# Side-chain swaps in a minibinder against an EVE domain-containing protein

The target is an EVE domain-containing protein from Eubacteriales.

Target sequence: MRKFLTPFNINKYDAISAYNSLDEIDWTIRTKMKVGDEVYFYCSNPIQKVLMKGVVTKAEVTFDEMIDDSKFYKNEKDVKVDNGRNYIRIKILNIYSKDKSDLLTFEYLKDNGLKGYIQSAQMLDKNKELYDYINKVDNM

Starting minibinder sequence: MTKAELLAELERLDAQIAANIPELRRLWADDPGGRERAERFARQRERFRAGLPRMSEQRLRARIELNEFLLDQTRRAIAESQ

A model of the two together, with the target as the first chain:
């Protein structure tokens, strides 16, 4: 089982509200993932912390198959359109409490192995220090 | 545990973690990025100490578990290098 860290922009898409209403969401993540892979969702500016954890339930979701989450977009122009790309279906596993998410800020991640910025999905299996830290906080 | 007892335990764990930092600096000195890794860890301890006065009792309890994990990691790194 692999684990990924991926960003989302709450100013474009309110993933928190979306996962409170929907069990699964289809994501436009370009990195290949497999069913059973776990995903940690890092909220970019202004929040800058990991807020949620999910699991991949379907690796190649077509536009016609995708779950309608249009109401959670801040602007209609950002709503998913059929551009020939597949999506990754991810089921929510955990929406972290403040006590946990405050240990998963950008600063804490940098202190515990994160290299550079979080601008796209990255595999945590290639960064054991960060993998172990996130896994520990998740399991606390 | 009381809040006072939680703080005392956190300070005890932190002191043990901090005591291992000089050895981690030596251990990692020749690794690519190792000096930066050691200084990142030292900064993490500084953040912990700076944040301690503002932590709720629930946060203090969570930090005992995290500090125990971090202490164990430093001990294993040192033991594996010998």
């Amino acid at each position: 089982m692999r684990k990924f860290l991926t960003p989302f922009n709450i100013n474009k898409y309110d993933a928190i509200s979306a996962y409170n209403s929907l069990d699964e969401i289809d994501w436009t993540i370009r990195t290949k993932m497999k069913v059973g892979d776990e995903v940690y969702f890092y909220c970019s500016n202004p929040i800058q912390k990991v807020l949620m954890k999910g699991v991949v339930t379907k690796a190649e979701v077509t536009f016609d198959e995708m779950i309608d989450d249009s109401k959670f977009y801040k602007n209609e122009k950002d709503v998913k359109v059929d551009n020939g790309r597949n999506y990754i279906r991810i089921k929510i596993l955990n929406i972290y409490s403040k006590d946990k998410s405050d240990l998963l800020t950008f600063e804490y991640l940098k202190d515990n192995g994160l290299k550079g910025y979080i601008q796209s999905a990255q595999m945590l299996d290639k960064n054991k220090e960060l993998y172990d830290y996130i896994n520990k906080v998740d399991n606390m | 545990m009381t809040k006072a007892e939680l703080l005392a335990e956190l300070e005890r764990l932190d002191a043990q973690i901090a005591a291992n930092i000089p050895e981690l600096r030596r251990l990692w000195a020749d690794d690519p990025g190792g000096r930066e890794r050691a200084e990142r860890f030292a900064r993490q301890r500084e953040r912990f100490r700076a944040g301690l006065p503002r932590m709720s009792e629930q946060r203090l309890r969570a930090r005992i578990e995290l500090n125990e994990f971090l202490l164990d990691q430093t001990r294993r790194a040192i033991a594996e290098s010998q």

All structures and effects reported here come from computed predictions of the interface, not from measurements.

## Helix 3 and the target surface around Asp99 and Lys136

Round 1 makes the swap E65Q in helix 3 of the binder, where Glu65 rests against target Lys136 and Met140 and forms a salt bridge with the lysine. Predicted affinity decreases, and the starting design remains the incumbent. The variant cannot be placed reliably on the target. Glutamine is close to glutamate in size but neutral, so the missing charge is the likely cause.

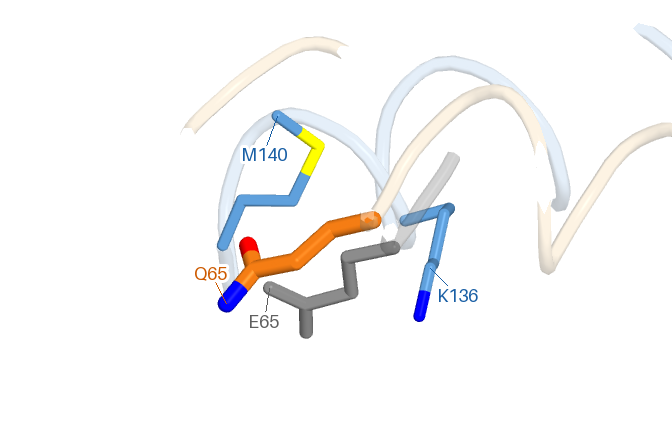
Binder swap E65Q beside target Lys136 and Met140, with the old side chain in gray, the new one in orange and target residues in blue. Each close-up shows one of several predicted models, with close polar atoms joined by dashes; some don't hold up in repeat predictions, and the text doesn't count them.

Round 2 introduces A62L at a helix 3 alanine that only grazes target Met140. Predicted affinity increases sharply, and the swap is carried forward. Leu62 packs against target Asp99 and Met140, probably filling space that a methyl group leaves open. This appears to outweigh the losses elsewhere: binder Arg40 gives up a hydrogen bond to the backbone of target Lys110, and binder Gln58 loses its hydrogen bond and packing with target Asp99.

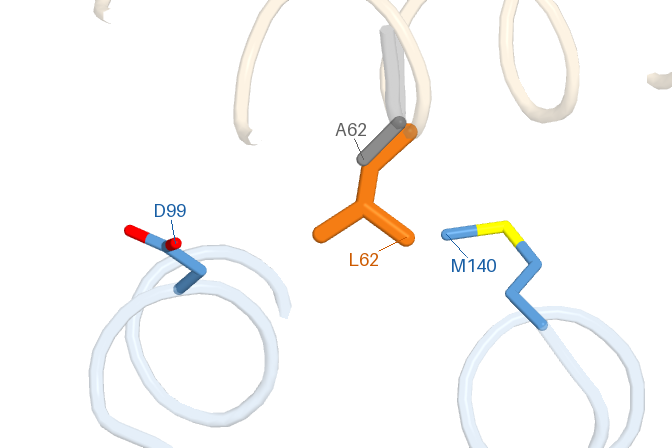
Binder swap A62L with target Asp99 and Met140.

In round 3 the swap is R59A, also in helix 3. Binder Arg59 lies against target Asp99 and Asp102 and forms salt bridges with both, but it is also near the positive charge of target Lys98. Predicted affinity increases, making R59A/A62L the incumbent. Ala59 still touches Asp99, while binder Arg40 gains a salt bridge to target Glu129 and binder Arg47 settles against target Glu107 and Tyr108. Relief of charge repulsion, or better seating of helix 2, may more than repay the lost salt bridges.

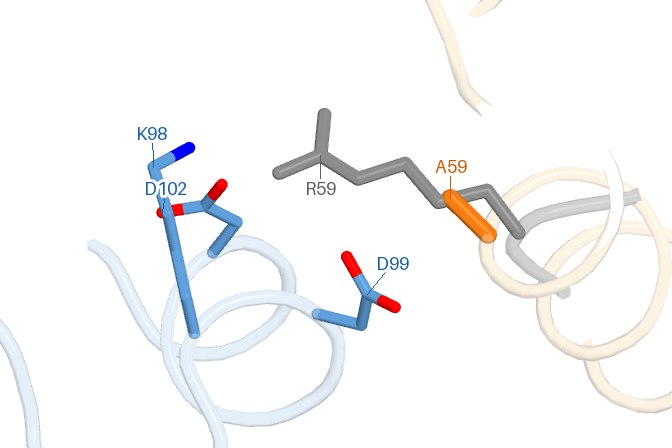
Binder swap R59A with target Lys98, Asp99 and Asp102.

Round 4 applies Q58H to the neighbouring binder glutamine, which now has only marginal contact with target Asp99. A large decrease in predicted affinity follows, and the incumbent stands. His58 is just as marginal, while binder Gln44 stops packing against target Asp111 and binder Arg47 against target Glu107 and Tyr108. These losses on helix 2 may matter, but the local contacts do not explain them.

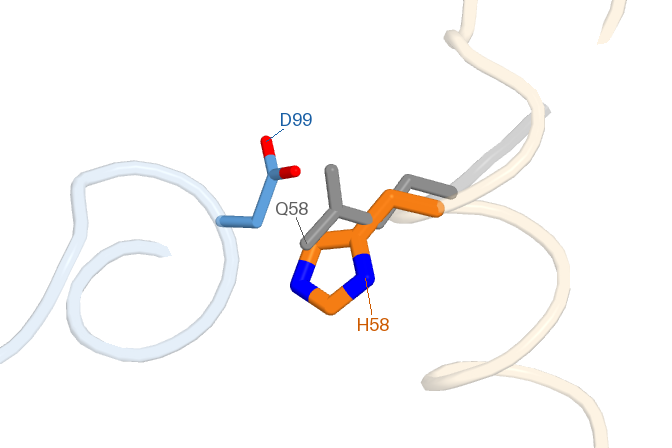
Binder swap Q58H with target Asp99.

Round 5 repeats E65Q, now in the R59A/A62L design, where Glu65 still contacts target Met140 and pairs with target Lys136. Predicted affinity decreases steeply, so the glutamate stays. Once more no dependable binding arrangement emerges, which suggests that the retained swaps cannot make up for this charge pair.

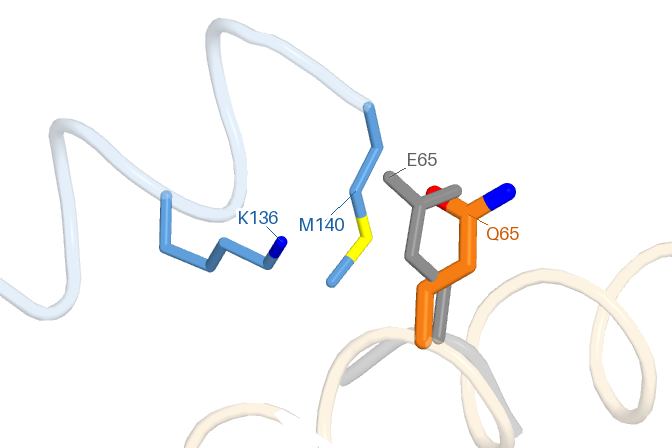
Binder swap E65Q with target Lys136 and Met140.

## Charged contacts on helices 2 and 3

Round 6 moves to binder helix 2 with R37F, replacing an arginine that forms a salt bridge with target Glu129. The result is a large decrease in predicted affinity, and the swap is dropped. The binder's position on the target becomes uncertain. A phenyl ring offers a carboxylate neither a positive charge nor a conventional hydrogen bond, which plausibly accounts for the loss.

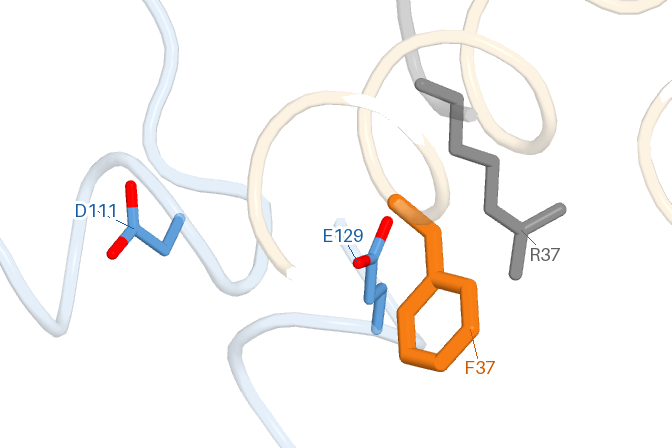
Binder swap R37F, with the variant superimposed on the earlier design's pose, near target Asp111 and Glu129.

Round 7 tests R47H. On helix 2, Arg47 lies along target Glu107 and Tyr108 and makes a salt bridge to target Asp111. Predicted affinity decreases strongly, leaving the incumbent in place. The modelled complex is too uncertain to assign contacts to His47. Histidine is shorter and mostly uncharged at neutral pH, so it is probably a poor partner for this acidic patch.

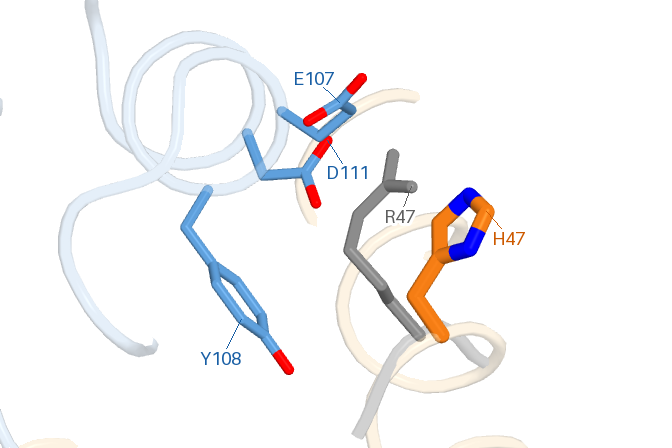
Binder swap R47H, with the variant superimposed on the earlier design's pose, near target Glu107, Tyr108 and Asp111.

Round 8 makes E65S at the helix 3 glutamate that bridges to target Lys136 and packs against both it and Met140. Predicted affinity decreases by a wide margin, and the swap is not kept. Ser65 hydrogen-bonds to Lys136 and still touches Met140, but binder Arg40 loses its salt bridge to target Glu129, and binder Arg47 its packing with target Glu107 and Tyr108. A neutral hydrogen bond seems an inadequate substitute for the ion pair.

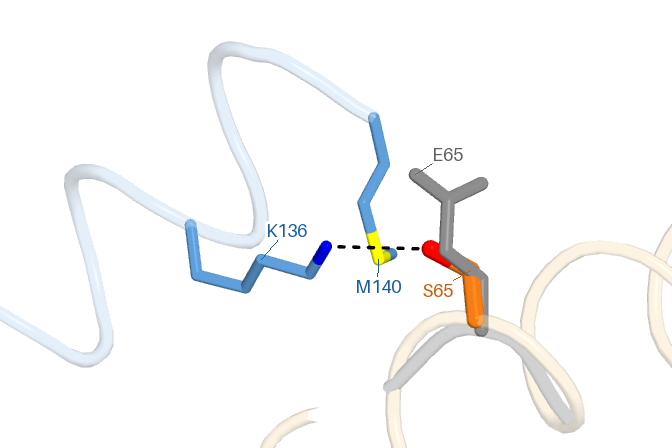
Binder swap E65S with target Lys136 and Met140.

## The periphery of the interface

Round 9 introduces G33A in binder helix 2, at a glycine with no consistent target contact. Predicted affinity increases, and G33A/R59A/A62L becomes the incumbent. Ala33 makes no consistent contact either, so the interface does not explain the gain. Alanine favors helical structure more than glycine does, and it may steady the helix that presents binder Arg37, Arg40, Gln44 and Arg47.

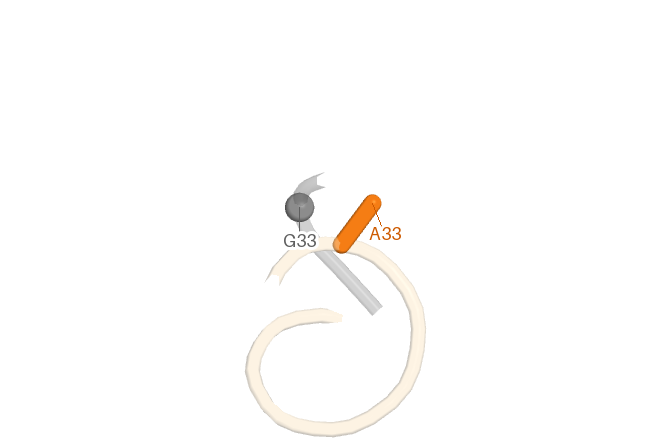
Binder swap G33A, with no target residue close enough to draw.

Round 10 revisits Q58H in this new incumbent, where Gln58 still only brushes target Asp99. Predicted affinity is essentially unchanged, and the glutamine is retained. His58 now packs against Asp99, binder Ser56 hydrogen-bonds to the same aspartate, and binder Glu65 adds packing with target Lys136. Added contacts evidently need not improve a prediction. The contrast with round 4 suggests that the effect of this swap depends on the surrounding design.

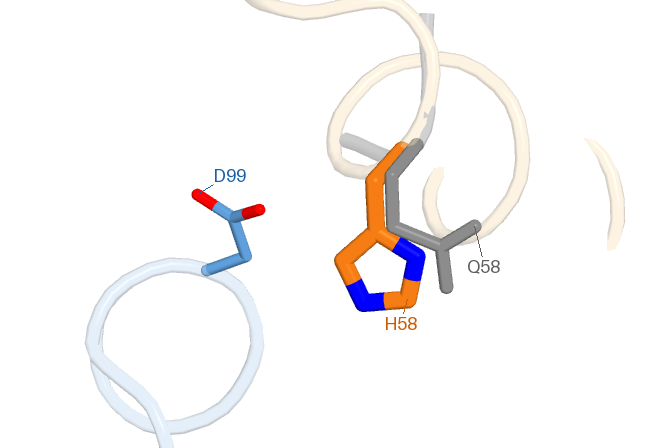
Binder swap Q58H next to target Asp99.

## Polar contacts around target Asp111 and Lys136

Round 11 makes Q44V on helix 2, where Gln44 leans on target Asp111 and hydrogen-bonds to target Asn112. There is a large decrease in predicted affinity, and the incumbent holds. Val44 keeps the Asp111 contact but cannot make the hydrogen bond. Elsewhere, binder Arg37 loses its salt bridge to target Glu129, and binder Ala59 and Leu66 lose their packing with target Asp99 and Tyr133, respectively. The glutamine may help align the whole binder, and β-branched valine is also less suited to a helix.

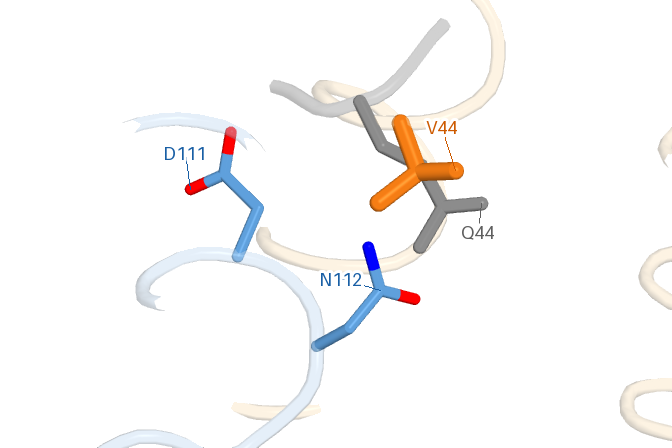
Binder swap Q44V with target Asp111 and Asn112.

Round 12 reverses a charge with R47E. In the incumbent, Arg47 packs against target Glu107 and Tyr108 and forms salt bridges with target Glu107 and Asp111. Predicted affinity decreases sharply, and the arginine stays. The binder is modelled in a different pose, with Glu47 touching and pairing with target Lys71. Repulsion from the acidic patch probably disfavors the original arrangement. Together with R47H, this points to a need for positive charge here.

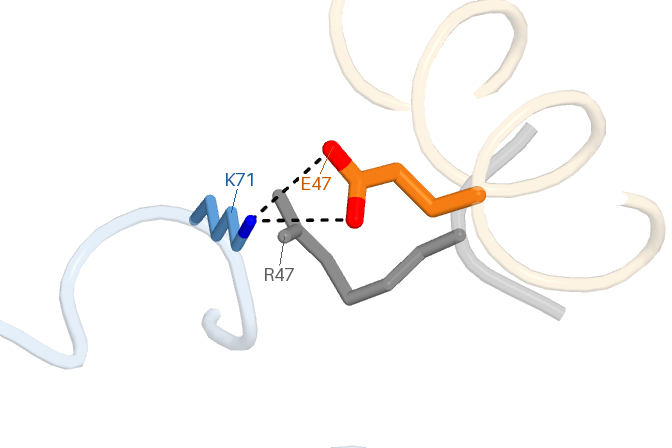
Binder swap R47E, with the old binder superimposed on the new pose, near target Lys71.

Round 13 applies E65Q to the G33A/R59A/A62L design, in which Glu65 pairs with target Lys136 and rests on target Met140. Predicted affinity decreases greatly, and the swap is discarded. This time the contacts can be read: Gln65 retains the Met140 packing but has no salt bridge, and binder Arg40 gains a hydrogen bond to the backbone of target Lys110. With size and packing preserved, lost charge is the simplest explanation, and it fits the serine variant too.

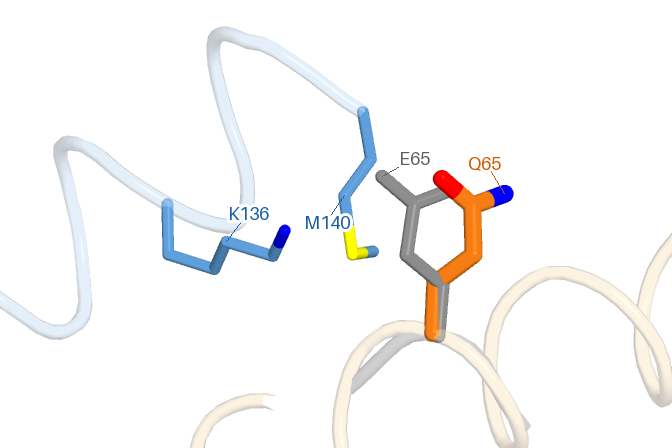
Binder swap E65Q next to target Lys136 and Met140.

## The C-terminal part of helix 3

Round 14 tests S81A near the end of the binder chain, where Ser81 has no persistent contact with the target. Predicted affinity stays about level, so the incumbent is kept. Ala81 likewise makes no persistent contact, and a small change so near the terminus probably has little influence on the binding face.

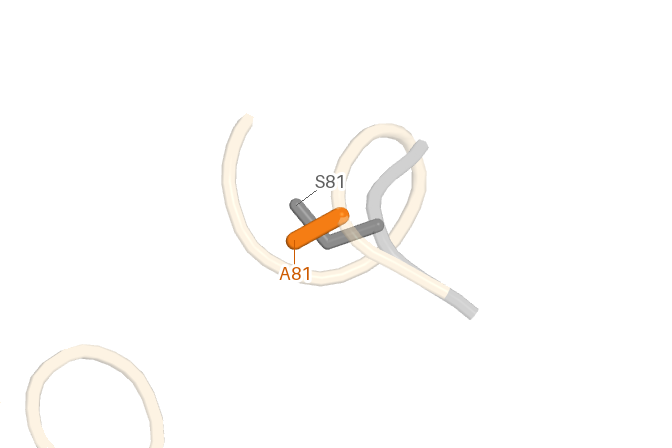
Binder swap S81A, with no target residue near enough to show.

In round 15, F69V replaces a binder aromatic ring that lies against target Asp132 and Lys136. Predicted affinity decreases steeply, and Phe69 is retained. No trustworthy placement is obtained for the variant. The broad ring can cover the nonpolar portions of these charged side chains, whereas valine is probably too short to do so.

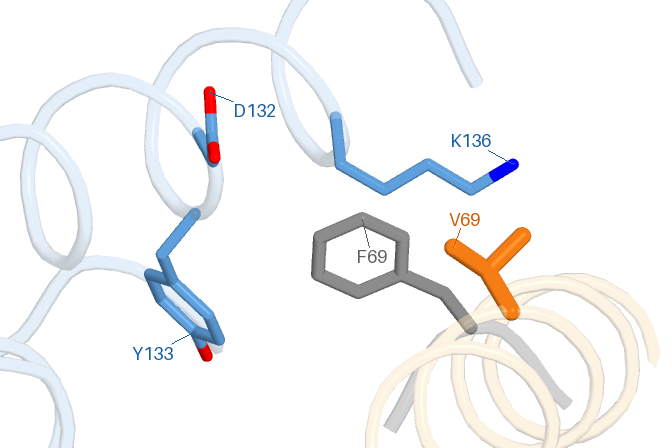
Binder swap F69V, with the variant superimposed on the earlier design's pose, near target Asp132, Tyr133 and Lys136.

## Helix 2 arginines and helix 1

Round 16 makes R43K at a helix 2 arginine that forms a salt bridge with target Asp111. Predicted affinity shows no clear change, and the swap is not adopted. Lys43 scarcely reaches Asp111, so this particular bridge seems dispensable, perhaps because the positive charge remains and binder Arg40, Gln44 and Arg47 already engage the aspartate.

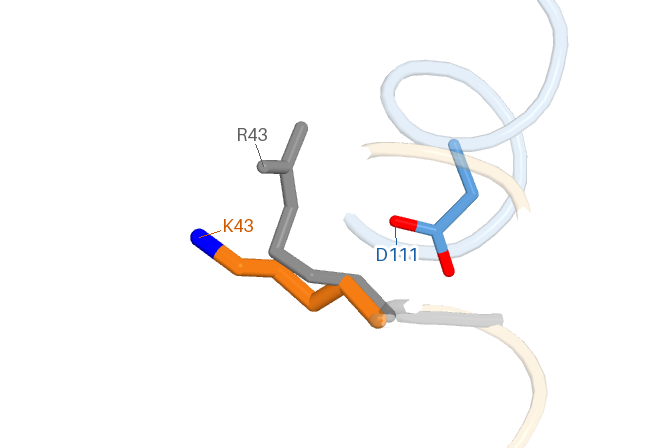
Binder swap R43K with target Asp111.

Round 17 introduces R40Y one helical turn away. Binder Arg40 packs against target Asp111, hydrogen-bonds to its backbone and forms a salt bridge with target Glu129. A large decrease in predicted affinity leaves the incumbent unchanged. The variant has no well-defined position on the target. Tyrosine is neutral and its ring is rigid, so it probably cannot link these sites as a flexible, charged arginine does.

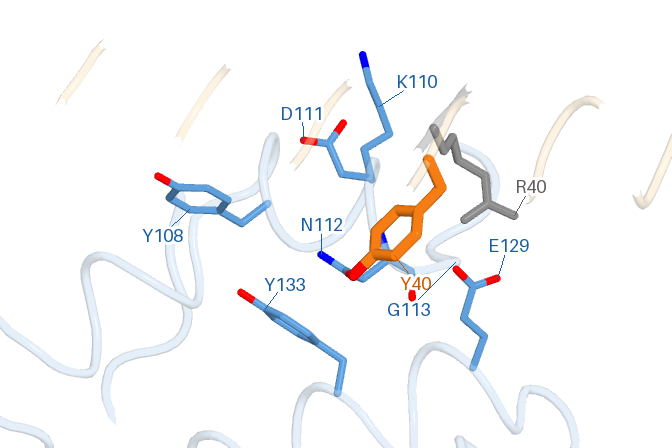
Binder swap R40Y, with the variant superimposed on the earlier design's pose, near target Tyr108, Lys110, Asp111, Asn112, Gly113, Glu129 and Tyr133.

Round 18 makes L10A in binder helix 1, at a leucine without sustained target contact. Predicted affinity decreases strongly, and the leucine stays. Ala10 also lacks such contact, so the interface offers no explanation. The leucine may support the packing among the binder's own helices that holds the binding face in shape.

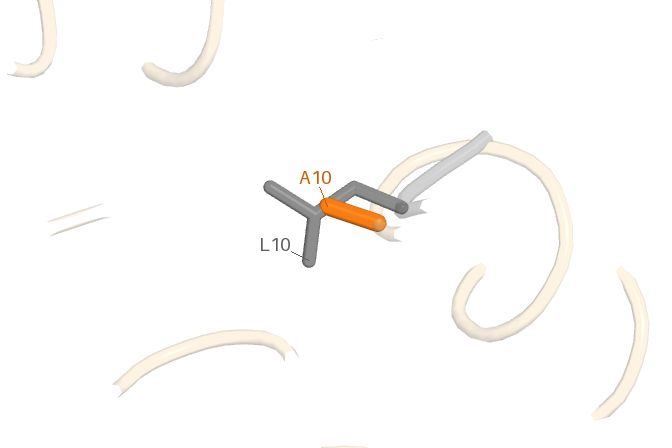
Binder swap L10A, with no target residue close enough to draw.

## The interface as a whole

The best design overall is G33A/R59A/A62L. Its predicted affinity is far higher than that of the starting design, and its interface is modelled with confidence.

Final minibinder sequence: MTKAELLAELERLDAQIAANIPELRRLWADDPAGRERAERFARQRERFRAGLPRMSEQALRLRIELNEFLLDQTRRAIAESQ

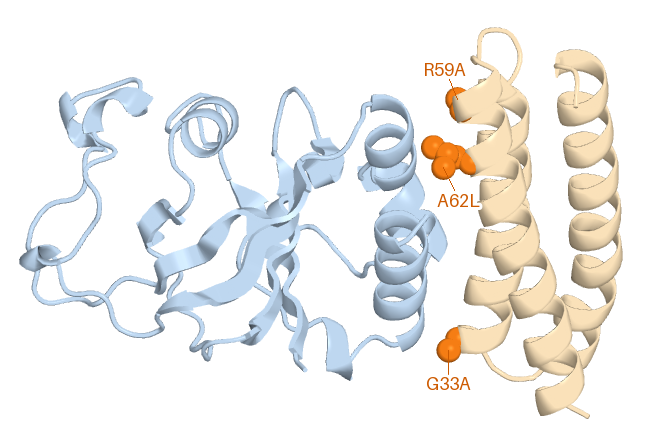
The whole final complex, with the target in pale blue, the binder in pale orange and the side chains that differ from the start as orange spheres.

The predictions favor a binder that meets the target's acidic Glu107, Asp111 and Glu129 with long, positive side chains on helix 2, namely Arg37, Arg40 and Arg47. Among these, binder Gln44 supplies a hydrogen bond to target Asn112, while position 43 tolerates lysine.

On helix 3, they favor a negative charge at position 65 opposite target Lys136, a large ring at 69, a leucine-sized hydrophobic group at 62 against target Asp99 and Met140, and alanine over arginine at 59 near target Lys98. Binder Phe48, Arg63 and Leu66 complete the modelled interface around target Leu103, Tyr108, Tyr133 and Met140, although no swap tests them. Away from the target, the predictions prefer alanine to glycine at binder position 33 and leucine to alanine at 10, possibly for the sake of the fold.

The changes to avoid, by these predictions, are neutralizing binder Glu65, putting neutral rings at 37, 40 or 47, reversing the charge at 47, removing the hydrogen-bonding group at 44, and shrinking Phe69 or Leu10.